# Design review: a minibinder against a tetratricopeptide repeat protein

The starting design is a 93-residue minibinder that lays its third and fourth helices against a tetratricopeptide repeat protein from Micrococcales. All structures and binding outcomes here are computed, and none is measured.

Target sequence, possibly one domain of the protein: MAGLAQVRLLSRLQGRTLEEVRSTAAAEPSNLDAQLAVADLDVSGGHVEDAFDRLLSIFPRLDAEGKAATRARLLELFEIVGTTDPRVNKARARLTGLLY

Starting design: SEMDKVKKEIKKFVKKAIEVADDEEVKKRAQKLYDLVDEADENSDISDLGSSLKDLQEYAEEQGADDALSEALSKLFVAFDEYGALIREAQAQ

In silico complex, binder last:
Amino acid sequence: MAGLAQVRLLSRLQGRTLEEVRSTAAAEPSNLDAQLAVADLDVSGGHVEDAFDRLLSIFPRLDAEGKAATRARLLELFEIVGTTDPRVNKARARLTGLLY
Amino acid sequence: SEMDKVKKEIKKFVKKAIEVADDEEVKKRAQKLYDLVDEADENSDISDLGSSLKDLQEYAEEQGADDALSEALSKLFVAFDEYGALIREAQAQ
């Protein structure tokens, strides 16, 4: 589903500026939508490990809804980056440890 | 059953991982997970199975898993996550 995941990423980024997204995330560390948006930008800009670390680091403190949303976003980002990418392999293992 | 279907999916991708892996320790860890899943039922401790999966994933990553192994482990994770959801649902009842 790399094609669908990529389309969804581009749609989420449409109409947003880099400054706006990063500023909101910095001002509101607990704003999950902002954190997810920064991760989207990081992946699109090639900062893959930063994106994964951001989302995996906040994961334990999220409520059930937030965990479900973040898990879903991580799986989309894994598809965009490439399911065989070593950075994805490492992030996937970390996610397993957080889920179980 | 749905649980049996997901267990078969997990076993399928574990067998694929064993088939494509070059490293014997990767194969051994995959076989361990296979055996745990084979014996599992709705009362099983998902944390033990999850720990086994994480151990396999970490070892394979450390050894520089090639594309074939990485693909198998990616599909294994998705199937395992579905299994975990079914176990949690069954145990909540």

On binder helix 3, L53, K54 and Q57 gather around target T96, while E61 rests against target N89 and K90. On helix 4, F77 sits among target L75, R92, L95, T96 and L99. Binder S70, E71 and S74 hydrogen-bond to target N89, T83 and R92 respectively, and D81 forms a salt bridge with target R71. The target's terminal Y100 meets binder I46, S47, F80 and D81.

## L to S at position 53

Once this change is made, the binder is predicted to bind far more loosely. L53 on helix 3 lies against target T96, which serine scarcely reaches. Binder Q57 switches its hydrogen bond from target T96 to R92, and binder S74 and D81 lose theirs, suggesting that leucine supports the surrounding interface. The start remains the working design.

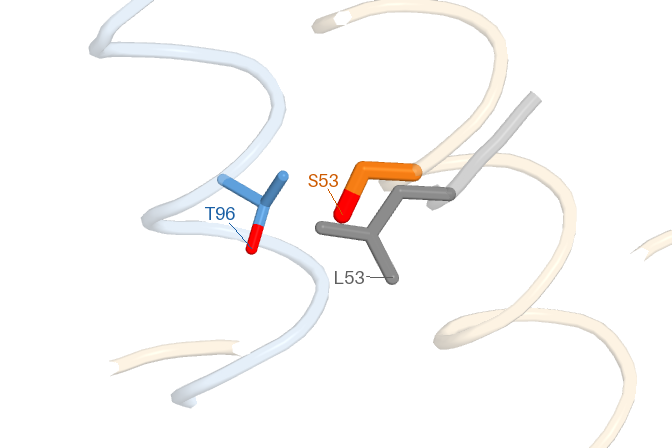
L to S at position 53 beside target T96, with the old side chain gray, the new one orange and target residues blue. Dashes in these pictures mark polar contacts in a single prediction; the text goes by what most predictions agree on, which may be fewer bonds.

## E to A at position 2

This candidate's predicted affinity stays about level with the working design. Neither side chain makes lasting target contact from helix 1. The hydrogen bond from binder D81 to target Y100 disappears at no apparent cost. The change is not kept.

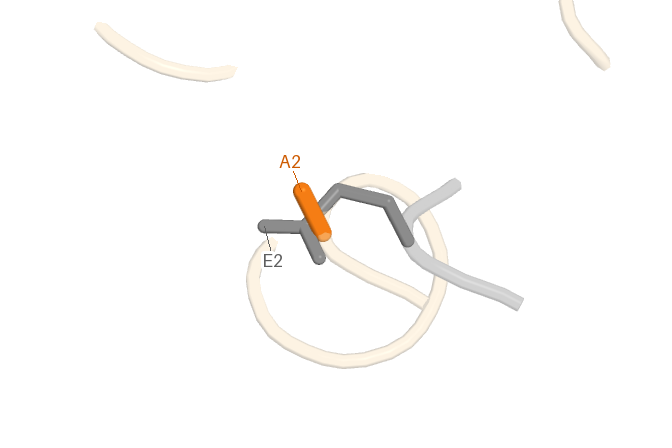
E to A at position 2, with no target residue near enough to draw.

## V to A at position 14 and V to L at position 78

In the predictions, this pair outperforms the working design. Position 14 on helix 1 has no stable target contact before or after. On helix 4, the longer L78 reaches target L75, which valine does not. That hydrophobic contact is a plausible cause, but neither change is tested alone. Both are carried forward.

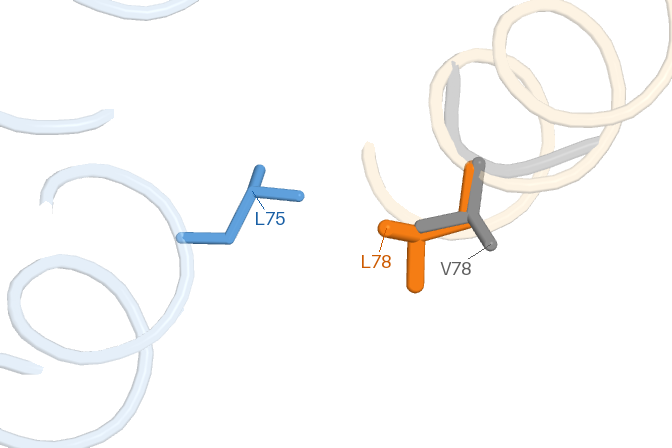
V to L at position 78 beside target L75.

## E to V at position 71

Modelled binding holds with valine here. E71 on helix 4 hydrogen-bonds to T83 in a target loop, whereas valine only grazes target T83 and T84. The bond appears dispensable, though the working design retains E71.

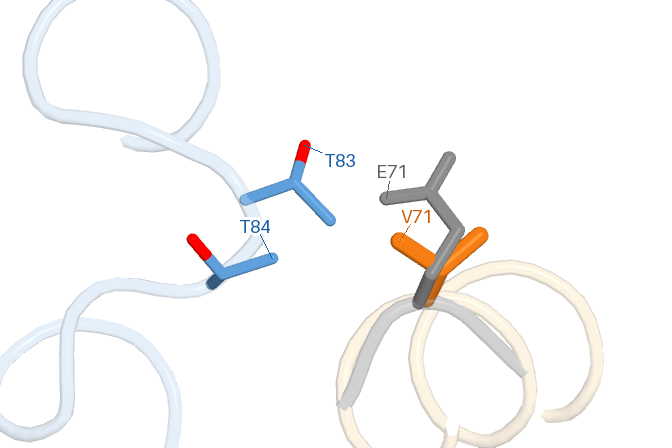
E to V at position 71 beside target T83 and T84.

## Q to H at position 57 and D to T at position 67

Under these changes, interaction with the target is predicted to be disfavoured. On helix 3, Q57 touches target A93 and hydrogen-bonds to T96; histidine lies against target R92 and T96 without that bond. Position 67 on helix 4 meets target T84 either way.

Binder L53, K54 and E61 gain contacts, but I46 and S47 release target Y100, and E61 leaves target N89. The losses may outweigh the gains, although the two changes cannot be separated. Neither is kept.

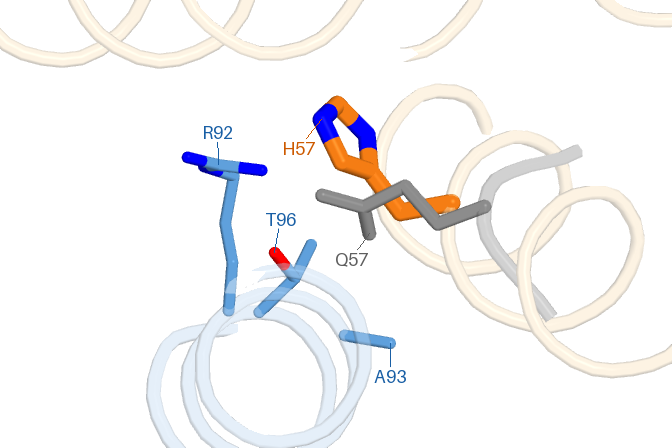
Q to H at position 57 with target R92, A93 and T96.

## L to P at position 53

With proline in place, the binder is expected to bind far more loosely. Leucine contacts target T96, but this candidate cannot be placed reliably, so its contacts are unknown. Proline lacks the backbone hydrogen that helical bonding uses and may distort helix 3 as well as removing leucine's packing. L53 stays.

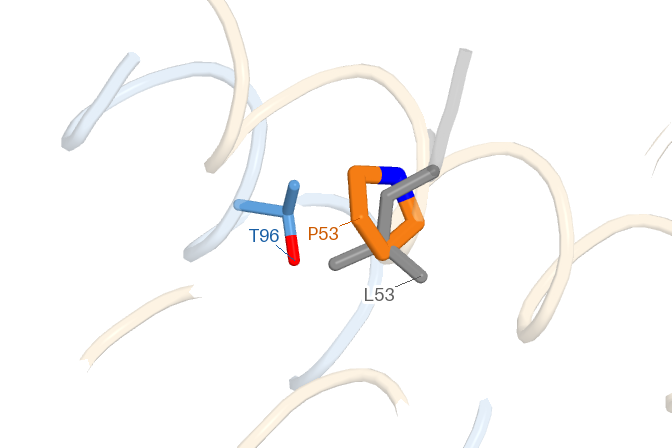
L to P at position 53, overlaid on the earlier design's pose beside target T96.

## S to H at position 70

This candidate's computed affinity sinks far below the working design's. Like serine, histidine on helix 4 touches target T84 and hydrogen-bonds to N89. It also presses against N89, which loses its contact with binder E61. The ring may crowd a site suited to a small residue, and S70 is retained.

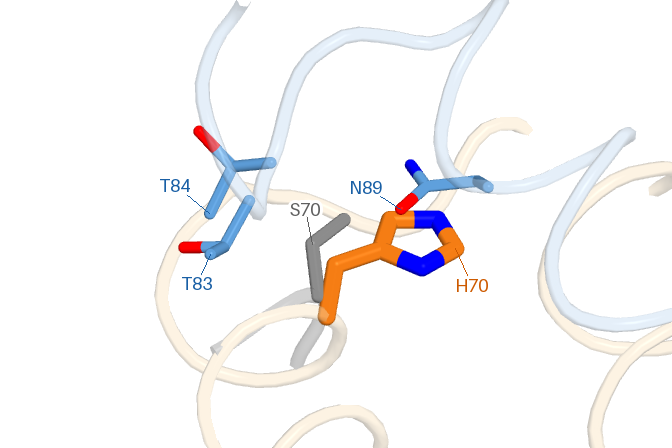
S to H at position 70 with target T83, T84 and N89.

## Q to Y at position 57 and S to Y at position 74

This pair is predicted to underperform the working design by a wide margin. Y57 on helix 3 contacts target R92 and A93 but lacks glutamine's hydrogen bond to T96. Y74 on helix 4 trades serine's bond to target R92 for one to target E79, while leaning on T83 and R92.

Binder S47 and D81 also lose their hydrogen bonds to target Y100. The added bulk may disturb the fit, with either ring or both responsible. Both changes are dropped.

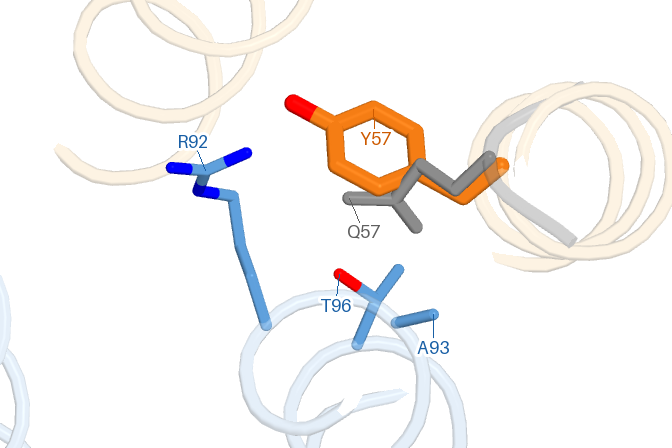
Q to Y at position 57 with target R92, A93 and T96.

## D to L at position 81

Predicted binding improves with leucine. On helix 4, D81 forms a salt bridge with target R71 and a hydrogen bond with target Y100. Leucine gives up both, yet nestles against those same residues and target L75; binder K54 also picks up contact with target T96.

Arginine's carbon chain and tyrosine's ring both offer nonpolar surface, so covering this patch may be worth more than pairing charges. L81 joins the working design.

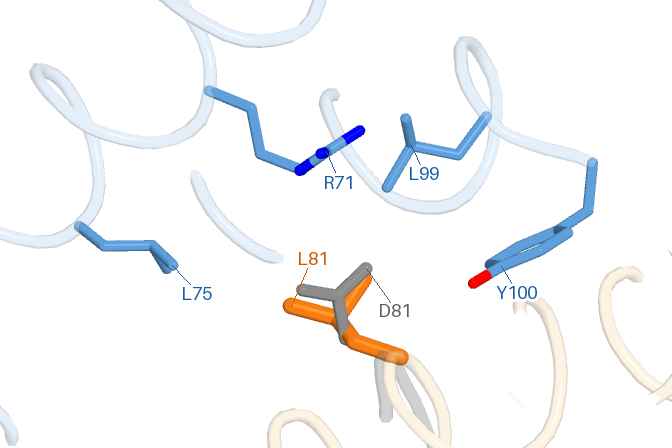
D to L at position 81 with target R71, L75, L99 and Y100.

## S to N at position 74

Under this change, the modelled interaction is essentially unaffected. Asparagine preserves serine's hydrogen bond from helix 4 to target R92 and adds packing against target T83 and R92. A modestly larger polar residue seems to fit without benefit, and S74 stays.

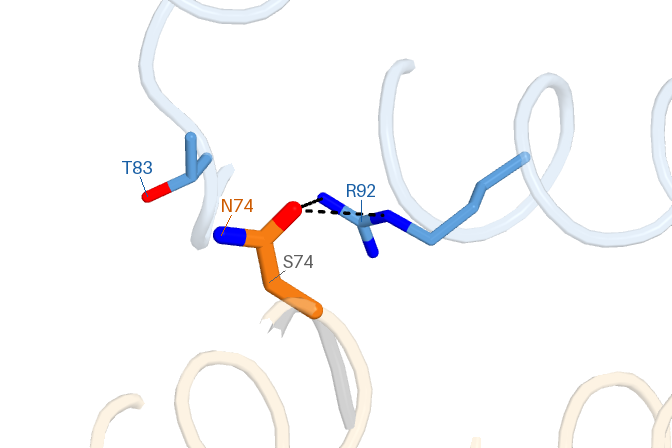
S to N at position 74 beside target T83 and R92.

## E to F at position 71

Once phenylalanine is introduced, the binder is predicted to bind much as before. The hydrogen bond to target T83 goes, and the ring only brushes T83 and T84. Binder S74 also loses its bond to target R92, so neither bond looks essential. The change is not carried forward.

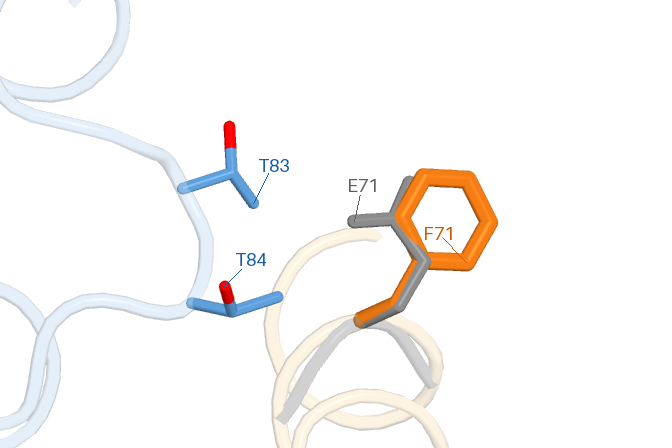
E to F at position 71 beside target T83 and T84.

## L to M at position 78 and R to H at position 88

This candidate's expected affinity remains roughly level with the working design. Both positions are on helix 4. Methionine maintains leucine's contact with target L75. R88 hydrogen-bonds to the backbone of target L99 and rests on Y100, whereas histidine has no persistent contact. Binder L81 also parts from target Y100. These losses seem tolerable, but neither change is adopted.

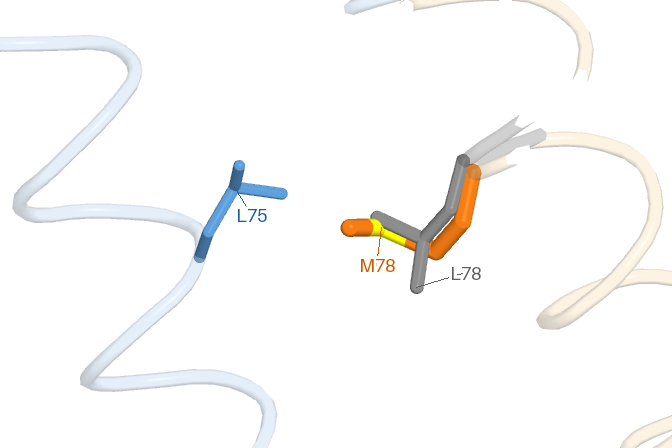
L to M at position 78 beside target L75.

## S to D at position 70

In the computed comparison, aspartate falls far behind the working design. It retains serine's contact with target T84 and hydrogen bond to N89. However, binder E61 leaves target N89 and K90, and binder S74 loses its bond to target R92. As with histidine, extra size may unsettle the neighbours, and burying a charge could add a cost. S70 stays.

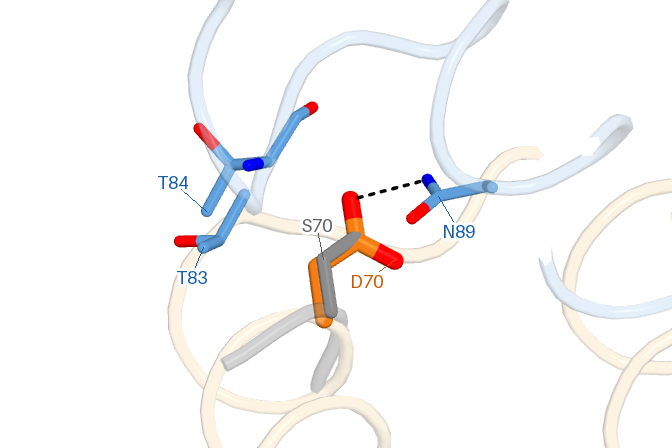
S to D at position 70 with target T83, T84 and N89.

## F to S at position 77

Predicted binding worsens sharply with serine. From helix 4, phenylalanine spans target L75, R92, L95, T96 and L99, while serine merely skims R92 and T96. The binder shifts: its L49 and F80 gain contacts with target Y100, and its L81 with target L95. Meanwhile binder S47 loses its bond to Y100, and L53 and K54 leave target T96. The ring appears to anchor the pose and is retained.

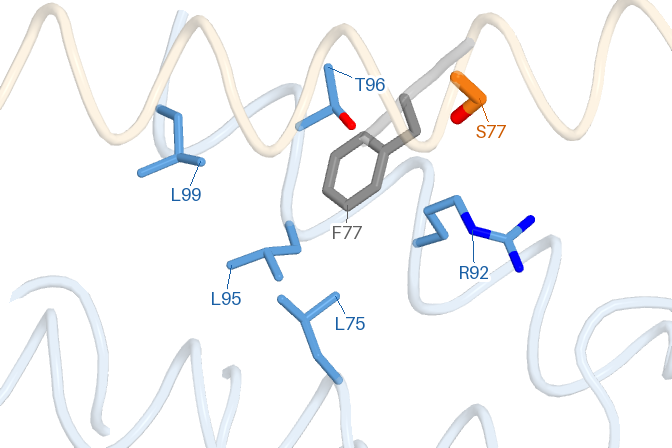
F to S at position 77 with target L75, R92, L95, T96 and L99.

## R to W at position 88

With tryptophan here, interaction with the target is expected to be about the same. Arginine's backbone bond to target L99 and contact with Y100 vanish, and the ring finds no lasting partner. This end of helix 4 seems to contribute little. The working design keeps R88.

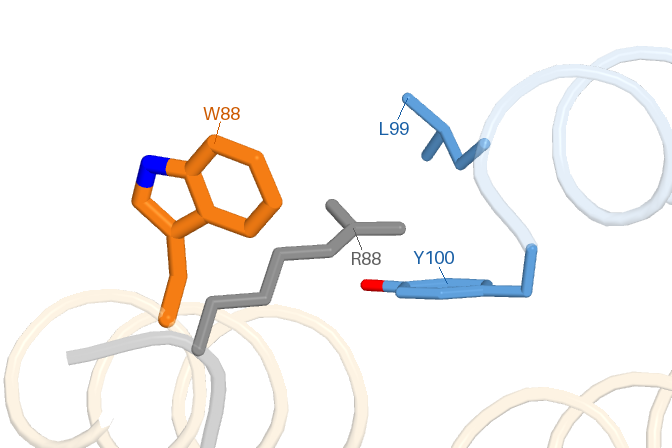
R to W at position 88 with target L99 and Y100.

## E to S at position 71 and F to D at position 77

Once both changes are made, the binder is predicted to bind far more loosely. No dependable pose emerges to show what replaces E71's bond to target T83 or F77's broad packing. Putting a charge among the target's leucines is the likelier problem, given the earlier tolerance at position 71, but neither change is isolated. Both are discarded.

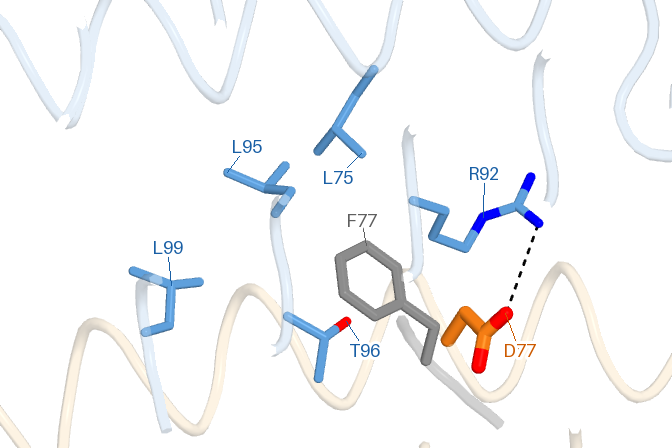
F to D at position 77 with target L75, R92, L95, T96 and L99.

## The final design and what the target favours

The best design overall carries V to A at position 14, V to L at position 78 and D to L at position 81. It is predicted to bind better than the start, with a confidently modelled interface.

Final design: SEMDKVKKEIKKFAKKAIEVADDEEVKKRAQKLYDLVDEADENSDISDLGSSLKDLQEYAEEQGADDALSEALSKLFLAFLEYGALIREAQAQ

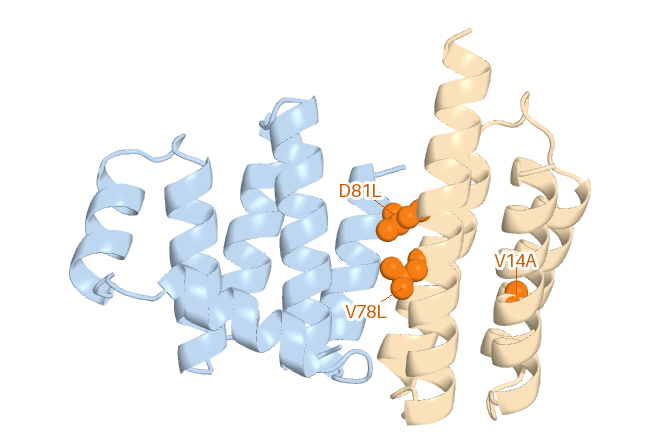
The final complex, with the target pale blue, the binder pale orange and side chains that differ from the start as orange spheres.

The predictions favour a hydrophobic centre: a large ring at binder position 77 among the target's leucines, and leucine at 53 against target T96. They favour extending it with leucine at 81 over target R71, L75 and Y100. Leucine or methionine at 78 reaches target L75 and may help, though each is seen only in paired changes.

Around that centre, they favour a small serine at binder position 70 beside target N89, and accept serine or asparagine at 74. Glutamine at 57, bonded to target T96, is the safer choice, again on paired evidence. Binder positions 2, 71 and 88 tolerate the single changes tried. The predictions argue against serine or proline at 53, losing the ring at 77, bulk or charge at 70, and tyrosines together at 57 and 74.